The starting design was an antibody Fv, modelled against a YCII-related domain-containing protein from Gammaproteobacteria.

Target: MAQFLMIMLEGDSVGDWATYVNSLAEQGRLRGGSSLGNGIRLTKGNADQPCNATGFIRVEASSLEDARSLLRGNPLFEGGGVIELLEELPG

Starting design: VH: EVQLQQSGTVLARPGASVKMSCEASGYSIGNSETHWVKQRPGQGLEWIGAIDESNGKTSYIQKFKGKAKLTAVTSTTSVYMELSSLTNEDSAVYYCTLLDFFEQEIYWGQGTLVTVSA VL: EIVLTQSPVTLSVTPGDSVSLSCRASRDIGRGLHWFQQTSHESPRLLIKYANRLDSGIPSRFSGSGSGTDFTLSINSVETEDFGMYFCQQFRTRPYTFGGGTKLEIK

The two are predicted to dock like this:
């Protein structure tokens, strides 16, 4: 089992966040997360740009494909929003 | 840092209504849900209900349906609870809490004391 | 509505003792349970989330265990600041409910 980050980017959500997060916990998959406030995207020599990430959830899964299956019911994903799903490598 | 500030102490008469507020700072709308909790002196905690600030959706425990009304103002991070038809049994401290879905954290306000007496 | 029964109602101990507090649910709630501490006249604070996960900033002498219907909060070597009320809360299903509390007091 490995850890994965679900990074919630901009989009409209449908459904109930509490229900979704609790379902991840019931499956034994929830490992944490954080809400993210205002951010900026920085490139040397360019104007600052807004960063659209709103938060992330950590999940435990056996593979990227298994982690992908955990997006079922995610309010942002079901609303057609953008999620980046990344393996968090062991420290 | 998320901080919740609740409105001040209320002295009310039986049969009146009271509206109290809960304002969050350091918080982004859409990431959380506000819950309300009652505590009478020397007693335990009672869950009243919750409101999702992003869409105004509410839920209540049966005891408080028709008694409590939760509303939200999306241009600010303010949530309100109105208690109607007050009786002596409504004398309590009322806490608001903020449940952050992504952090899985619960923040508590300082409480609002409501005293109902003739 | 899911009923949470906490026991004992009161637990009298000397600082340095290790203790366990019980919370029993009327139905299977998986790990859908939080533990809260309330000391003095202050607001409660979250200690343990999802039955066994220590909240950030909570001392490691606190721990939680259990799933389903039987849950335990343990305190290794009670310190003077630990005296107060402890509440469990289920959030498996709405409406959410609290246990009646356990008072931890100095002997």
């Amino acid at each position: 089992m490995a850890q994965f980050l679900m990074i919630m980017l901009e989009g409209d959500s449908v459904g109930d966040w509490a229900t979704y997060v609790n379902s991840l916990a019931e499956q034994g998959r929830l490992r944490g997360g954080s809400s993210l406030g205002n951010g900026i995207r920085l490139t040397k020599g360019n104007a600052d740009q807004p960063c659209n990430a709103t938060g992330f959830i950590r999940v435990e899964a056996s593979s990227l494909e298994d982690a992908r299956s955990l997006l079922r019911g995610n309010p942002l994903f079901e609303g057609g929003g953008v999620i980046e799903l990344l393996e968090e490598l062991p420290g | 840092e998320v901080q919740l500030q609740q409105s001040g102490t209320v002295l009310a008469r039986p049969g009146a209504s009271v509206k109290m507020s809960c304002e969050a700072s350091g918080y982004s709308i859409g990431n959380s849900e506000t819950h309300w909790v009652k505590q009478r002196p020397g007693q335990g905690l009672e869950w009243i209900g919750a409101i999702d600030e992003s869409n105004g959706k509410t839920s209540y425990i049966q005891k408080f349906k028709g008694k409590a009304k939760l509303t939200a103002v999306t241009s600010t991070t303010s949530v309100y609870m109105e208690l109607s038809s007050l009786t002596n049994e409504d004398s309590a401290v009322y806490y608001c809490t903020l449940l952050d879905f992504f952090e899985q954290e619960i923040y508590w306000g300082q409480g609002t004391l409501v005293t109902v007496s003739a | 509505e899911i009923v949470l029964t906490q026991s004992p109602v009161t637990l009298s101990v000397t600082p340095g003792d290790s203790v366990s507090l019980s919370c029993r649910a009327s139905r299977d709630i998986g790990r859908g349970l939080h533990w809260f501490q309330q000391t003095s006249h202050e607001s409660p604070r979250l200690l343990i989330k999802y039955a066994n996960r220590l909240d950030s900033g909570i001392p490691s002498r606190f721990s939680g265990s259990g799933s389903g219907t039987d849950f335990t909060l343990s305190i290794n070597s009670v310190e003077t600041e630990d005296f107060g009320m402890y509440f469990c809360q289920q959030f498996r299903t709405r409406p959410y409910t609290f246990g009646g509390g356990t008072k931890l007091e100095i002997k």

Numbering ran sequentially along each chain. Heavy CDR-H3 lay between a target helix and the neighbouring strands. Heavy Phe102 nestled among target Met8, Trp17, Ser34, Ser35, Thr54, Gly55 and Ile57, while heavy Phe101 rested on Trp17 and Ala18. The light chain followed the helix past target Asn22, Ala25 and Glu26.

Every structure we will look at, and every gain, loss or tie, was computed rather than measured.

## Heavy 104 and light 92

Against the starting design, the heavy Q104V/light R92K variant lost on predicted affinity. Heavy Gln104 had reached target Val21, Leu30 and Gly32, whereas the shorter valine only grazed Val21 and Leu30. Light Lys92 kept arginine's salt bridge to target Glu26, so lost packing seemed the likelier cause.

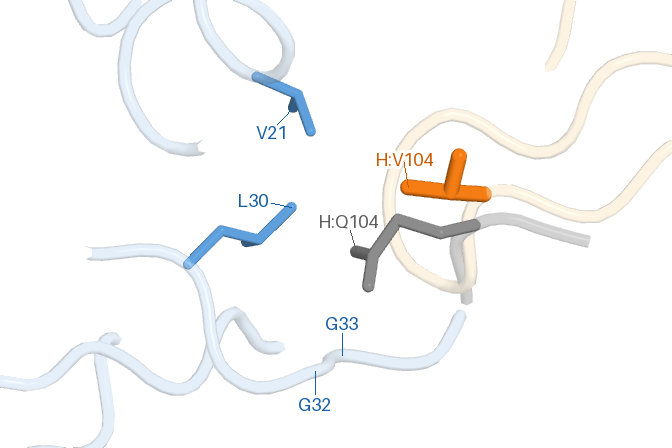
Heavy Q104V beside target Val21, Leu30, Gly32 and Gly33, with the old side chain gray, the new one orange and target residues blue. Only one of the repeated predictions is pictured each time, with dashes for its possible hydrogen bonds; the text counts only contacts that most of the models share.

## Light 91 and 92

In the light F91K/R92N variant, the predicted hold on the target was far weaker, and no reliable pose emerged. In CDR-L3, Phe91 had packed against target Asn22 and Arg92 had paired with Glu26. An aromatic face and a salt bridge went together, so neither could be singled out.

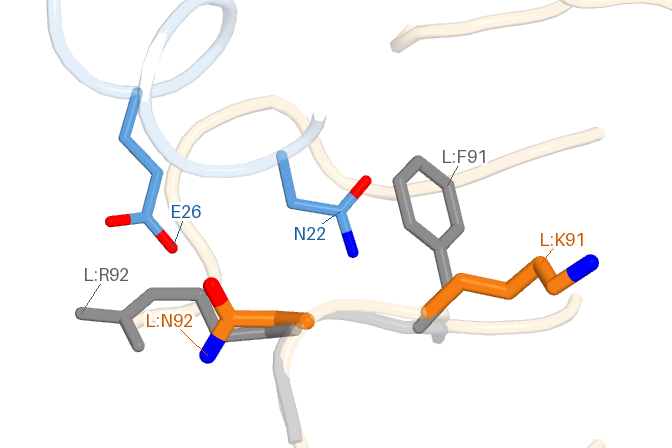
Light F91K/R92N near target Asn22 and Glu26, laid onto the earlier pose.

## Light 91 and 96

With light F91W/Y96F, predicted binding improved, and this became the working design. Trp91 only brushed target Ala18 and Asn22, where phenylalanine had packed and made a backbone hydrogen bond to Asn22. Position 96 traded a faint touch on Asn22 for one on Ala18. Light Arg94 gained a salt bridge to target Asp16, but that had also appeared in the first variant, so the contacts left the gain largely unexplained.

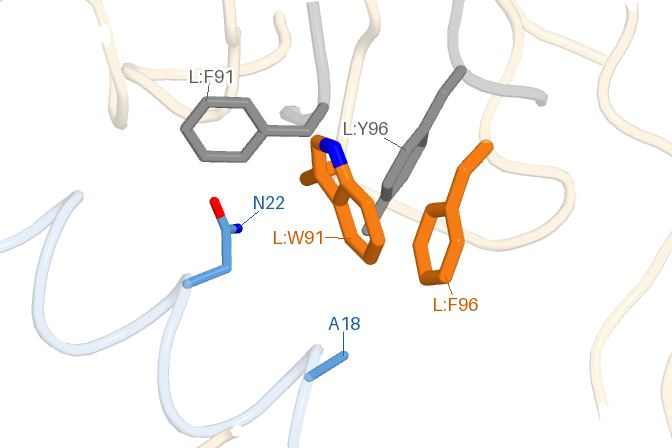
Light F91W/Y96F beside target Ala18 and Asn22.

## Heavy 102 and light 32

The outcome of heavy F102S/light G32A was a large predicted loss of binding, with no trustworthy pose. Light Gly32 had hardly met target Asn22, while heavy Phe102 had filled the site lined by target Met8, Trp17 and Ile57. Losing that ring was the obvious suspect, though the pair could not prove it.

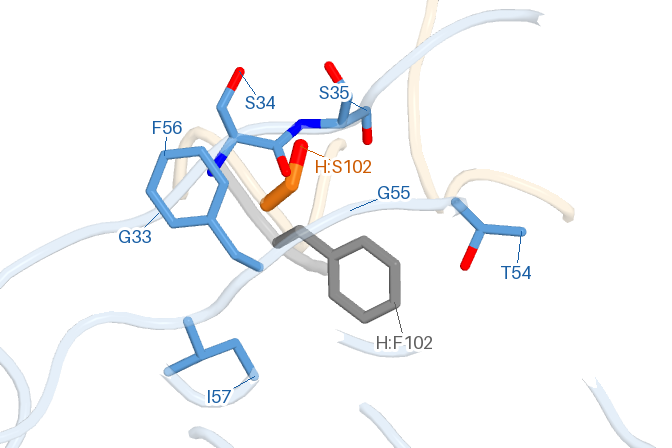
Heavy F102S near target Gly33 to Ser35 and Thr54 to Ile57, laid onto the earlier pose.

## Light 32

The light G32L variant showed better predicted binding and was carried forward. Where glycine had skimmed target Asn22, leucine in CDR-L1 packed against it, apparently filling spare room beside the helix. Hydrogen bonds formed from light Tyr50 to Asn22, and from light Arg53 and heavy Ser28 to the backbones of target Leu30 and Leu36, respectively. Heavy Gln104 lost one to target Gly32.

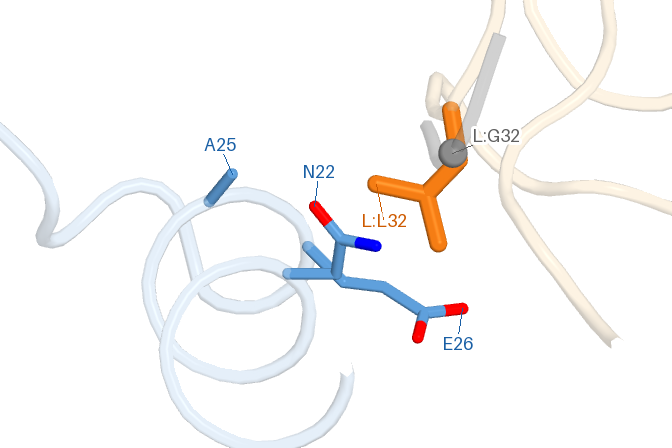
Light G32L beside target Asn22, Ala25 and Glu26.

## Light 92

Following light R92K, the complex showed essentially unchanged predicted binding, and the working design kept arginine. Both residues made the salt bridge to target Glu26, so either positive side chain seemed to serve. This also strengthened the suspicion that heavy Q104V had hurt the first variant.

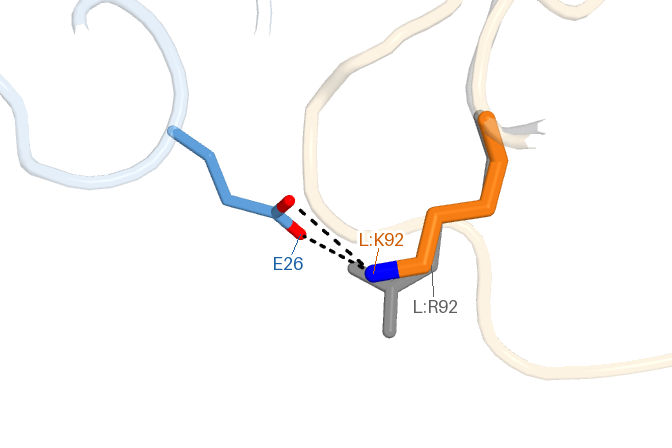
Light R92K beside target Glu26.

## Light 53 and 92

Against the working design, light R53P/R92S lost heavily on predicted affinity. Arg53 in CDR-L2 had hydrogen-bonded to the backbone of target Leu30, despite sitting near the like charge of target Arg31. Neither proline nor serine kept a steady contact, so that bond and the Glu26 salt bridge both vanished. Relieving the repulsion evidently did not compensate.

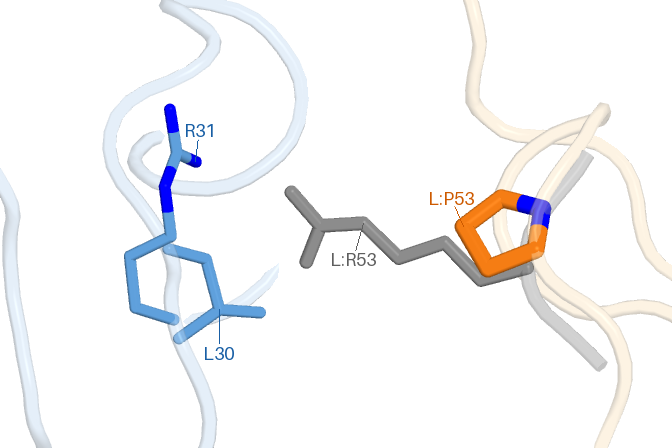
Light R53P beside target Leu30 and Arg31.

## Heavy 101 and 102, light 30

In the heavy F101V/F102H/light G30Y variant, the modelled hold was much weaker, and the binder found no convincing pose. Both CDR-H3 phenylalanines around target Trp17 gave way to smaller residues, while a bulky tyrosine replaced a glycine that had just touched target Glu26. Any of these could have contributed.

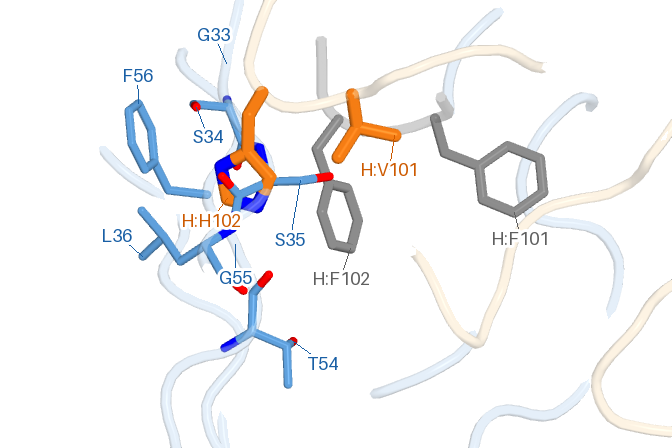
Heavy F101V/F102H near target Gly33 to Leu36 and Thr54 to Phe56, laid onto the earlier pose.

## Heavy 33 and 102

With heavy E33Y/F102H, predicted binding weakened sharply, again without a dependable pose. Tyrosine removed the negative charge that CDR-H1 had held near target Asp16, which might have helped. The replacement shared with the previous variant was F102H, suggesting that a polar ring suited the hydrophobic site poorly.

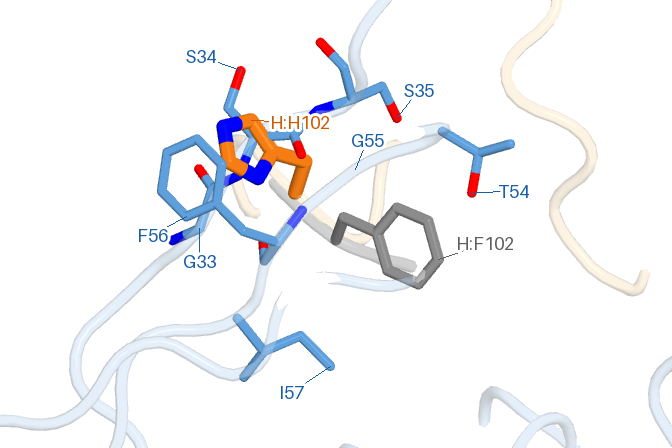
Heavy F102H near target Gly33 to Ser35 and Thr54 to Ile57, laid onto the earlier pose.

## Heavy 100 and 101, light 30

The outcome of heavy D100S/F101Y/light G30S was a predicted gain in binding, and all three joined the working design. Heavy Tyr101 preserved the aromatic packing on target Trp17 and Ala18, and light Ser30 packed on Glu26, which glycine had scarcely reached.

Heavy Ser100 gave up aspartate's hydrogen bond to target Ser35, but heavy Glu103 now bonded to that serine's side chain and backbone. Heavy Phe102 lost some packing and gained a backbone hydrogen bond with target Gly33. The loop seemed to have resettled along the strand, though no single replacement could take the credit.

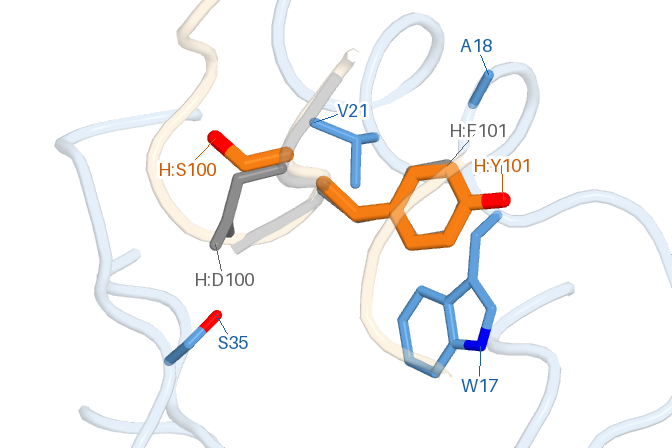
Heavy D100S/F101Y beside target Trp17, Ala18, Val21 and Ser35.

## Heavy 99 and 102

The heavy L99D/F102N variant showed far poorer predicted binding. Aspartate lost leucine's slight contact with target Ala18. Asn102 lay against target Ser34 and Ser35, with a backbone hydrogen bond to Ser34, but no longer reached Met8, Trp17 or Ile57. New polar contacts apparently could not stand in for hydrophobic packing.

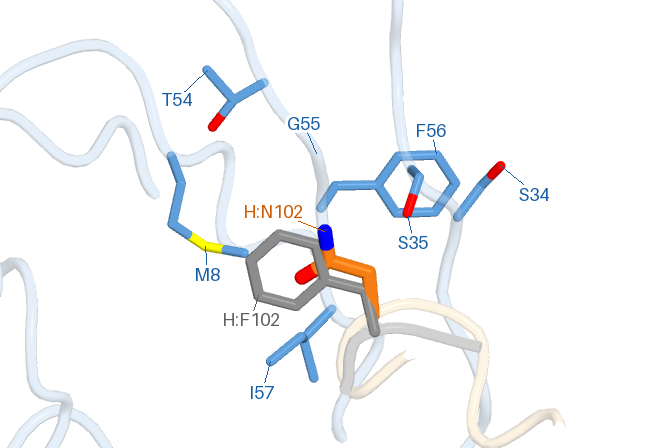
Heavy F102N beside target Met8, Ser34, Ser35 and Thr54 to Ile57.

## Heavy 102

Following heavy F102S alone, the complex showed severely impaired predicted binding and no credible pose. Here the position was isolated. Serine could still offer a backbone to target Gly33, but had no ring to set against Met8, Trp17 and Ile57. That side chain appeared to anchor the interface.

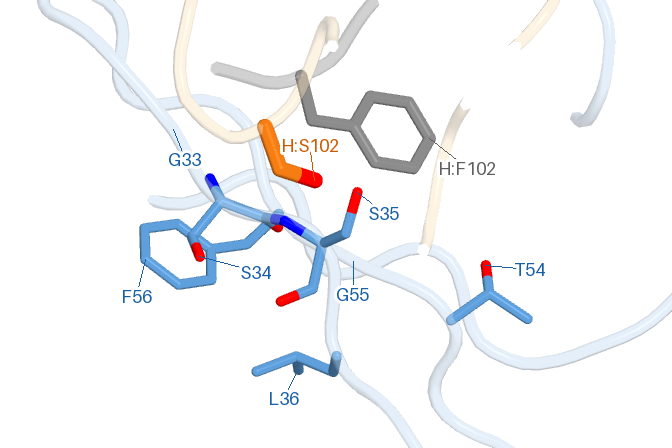
Heavy F102S near target Gly33 to Leu36 and Thr54 to Phe56, laid onto the earlier pose.

## Heavy 31 and 103, light 50

Against the working design, heavy N31D/E103T/light Y50L lost by a wide margin on predicted affinity. Heavy Asp31 kept asparagine's hydrogen bond to target Ser35 but not the one to the Thr54 backbone. Heavy Thr103 lost glutamate's bonds to Ser35. Light Leu50 reached only target Ala25, where tyrosine had also covered Leu30 and hydrogen-bonded to Asn22. Helix and strand contacts thinned together, so the cause remained unresolved.

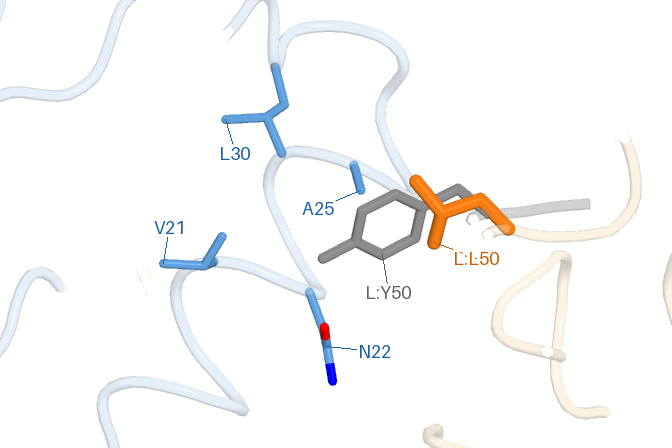
Light Y50L beside target Val21, Asn22, Ala25 and Leu30.

## Heavy 103

In the heavy E103R variant, the predicted hold was weaker. Arginine hydrogen-bonded to target Ser34 but abandoned Ser35, and heavy Phe102's backbone bond shifted from target Gly33 to Ser34. Glutamate probably fitted better because it could accept hydrogen bonds from both the hydroxyl and the backbone of Ser35.

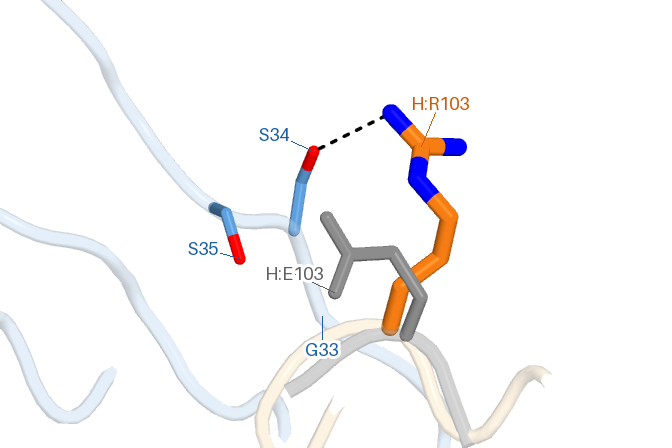
Heavy E103R beside target Gly33, Ser34 and Ser35.

## Light 32 and 92

With light L32F/R92K, predicted binding weakened greatly. Lys92 kept the salt bridge, and Phe32 extended leucine's packing from target Asn22 to Glu26. However, light Arg31 lost its contact with target Ala25, light Arg53 its bond to Leu30, and heavy Gln104 its packing on Gly32. Since R92K had been neutral in an earlier design, the larger ring had probably disturbed the fit.

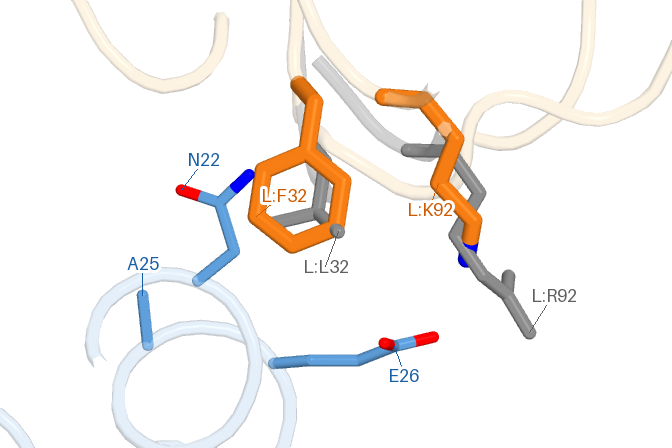
Light L32F/R92K beside target Asn22, Ala25 and Glu26.

## The design and its target

The best design carried heavy D100S/F101Y and light G30S/G32L/F91W/Y96F. It was predicted to bind far better than the start, with a confidently modelled interface.

Final design: VH: EVQLQQSGTVLARPGASVKMSCEASGYSIGNSETHWVKQRPGQGLEWIGAIDESNGKTSYIQKFKGKAKLTAVTSTTSVYMELSSLTNEDSAVYYCTLLSYFEQEIYWGQGTLVTVSA VL: EIVLTQSPVTLSVTPGDSVSLSCRASRDISRLLHWFQQTSHESPRLLIKYANRLDSGIPSRFSGSGSGTDFTLSINSVETEDFGMYFCQQWRTRPFTFGGGTKLEIK

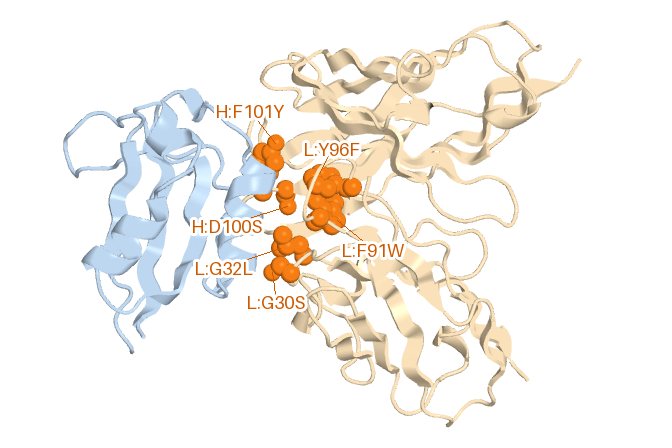
The whole final complex, with the target pale blue, the binder pale orange and side chains that differ from the start as orange spheres.

So what did this target want? Above all, the predictions favored phenylalanine at heavy 102, set against target Met8, Trp17 and Ile57. Beside it, they favored an aromatic residue at heavy 101, glutamate at heavy 103 to engage target Ser35, and the reach of glutamine at heavy 104.

Along the helix, they favored leucine at light 32 against target Asn22 and a positive charge at light 92 facing Glu26. The best design also kept light Tyr50, Arg53 and an aromatic residue at light 91, though none was tested alone.

The things to avoid, by these predictions, were small or polar residues at heavy 102, arginine at heavy 103, and probably valine at heavy 104 or a ring at light 32.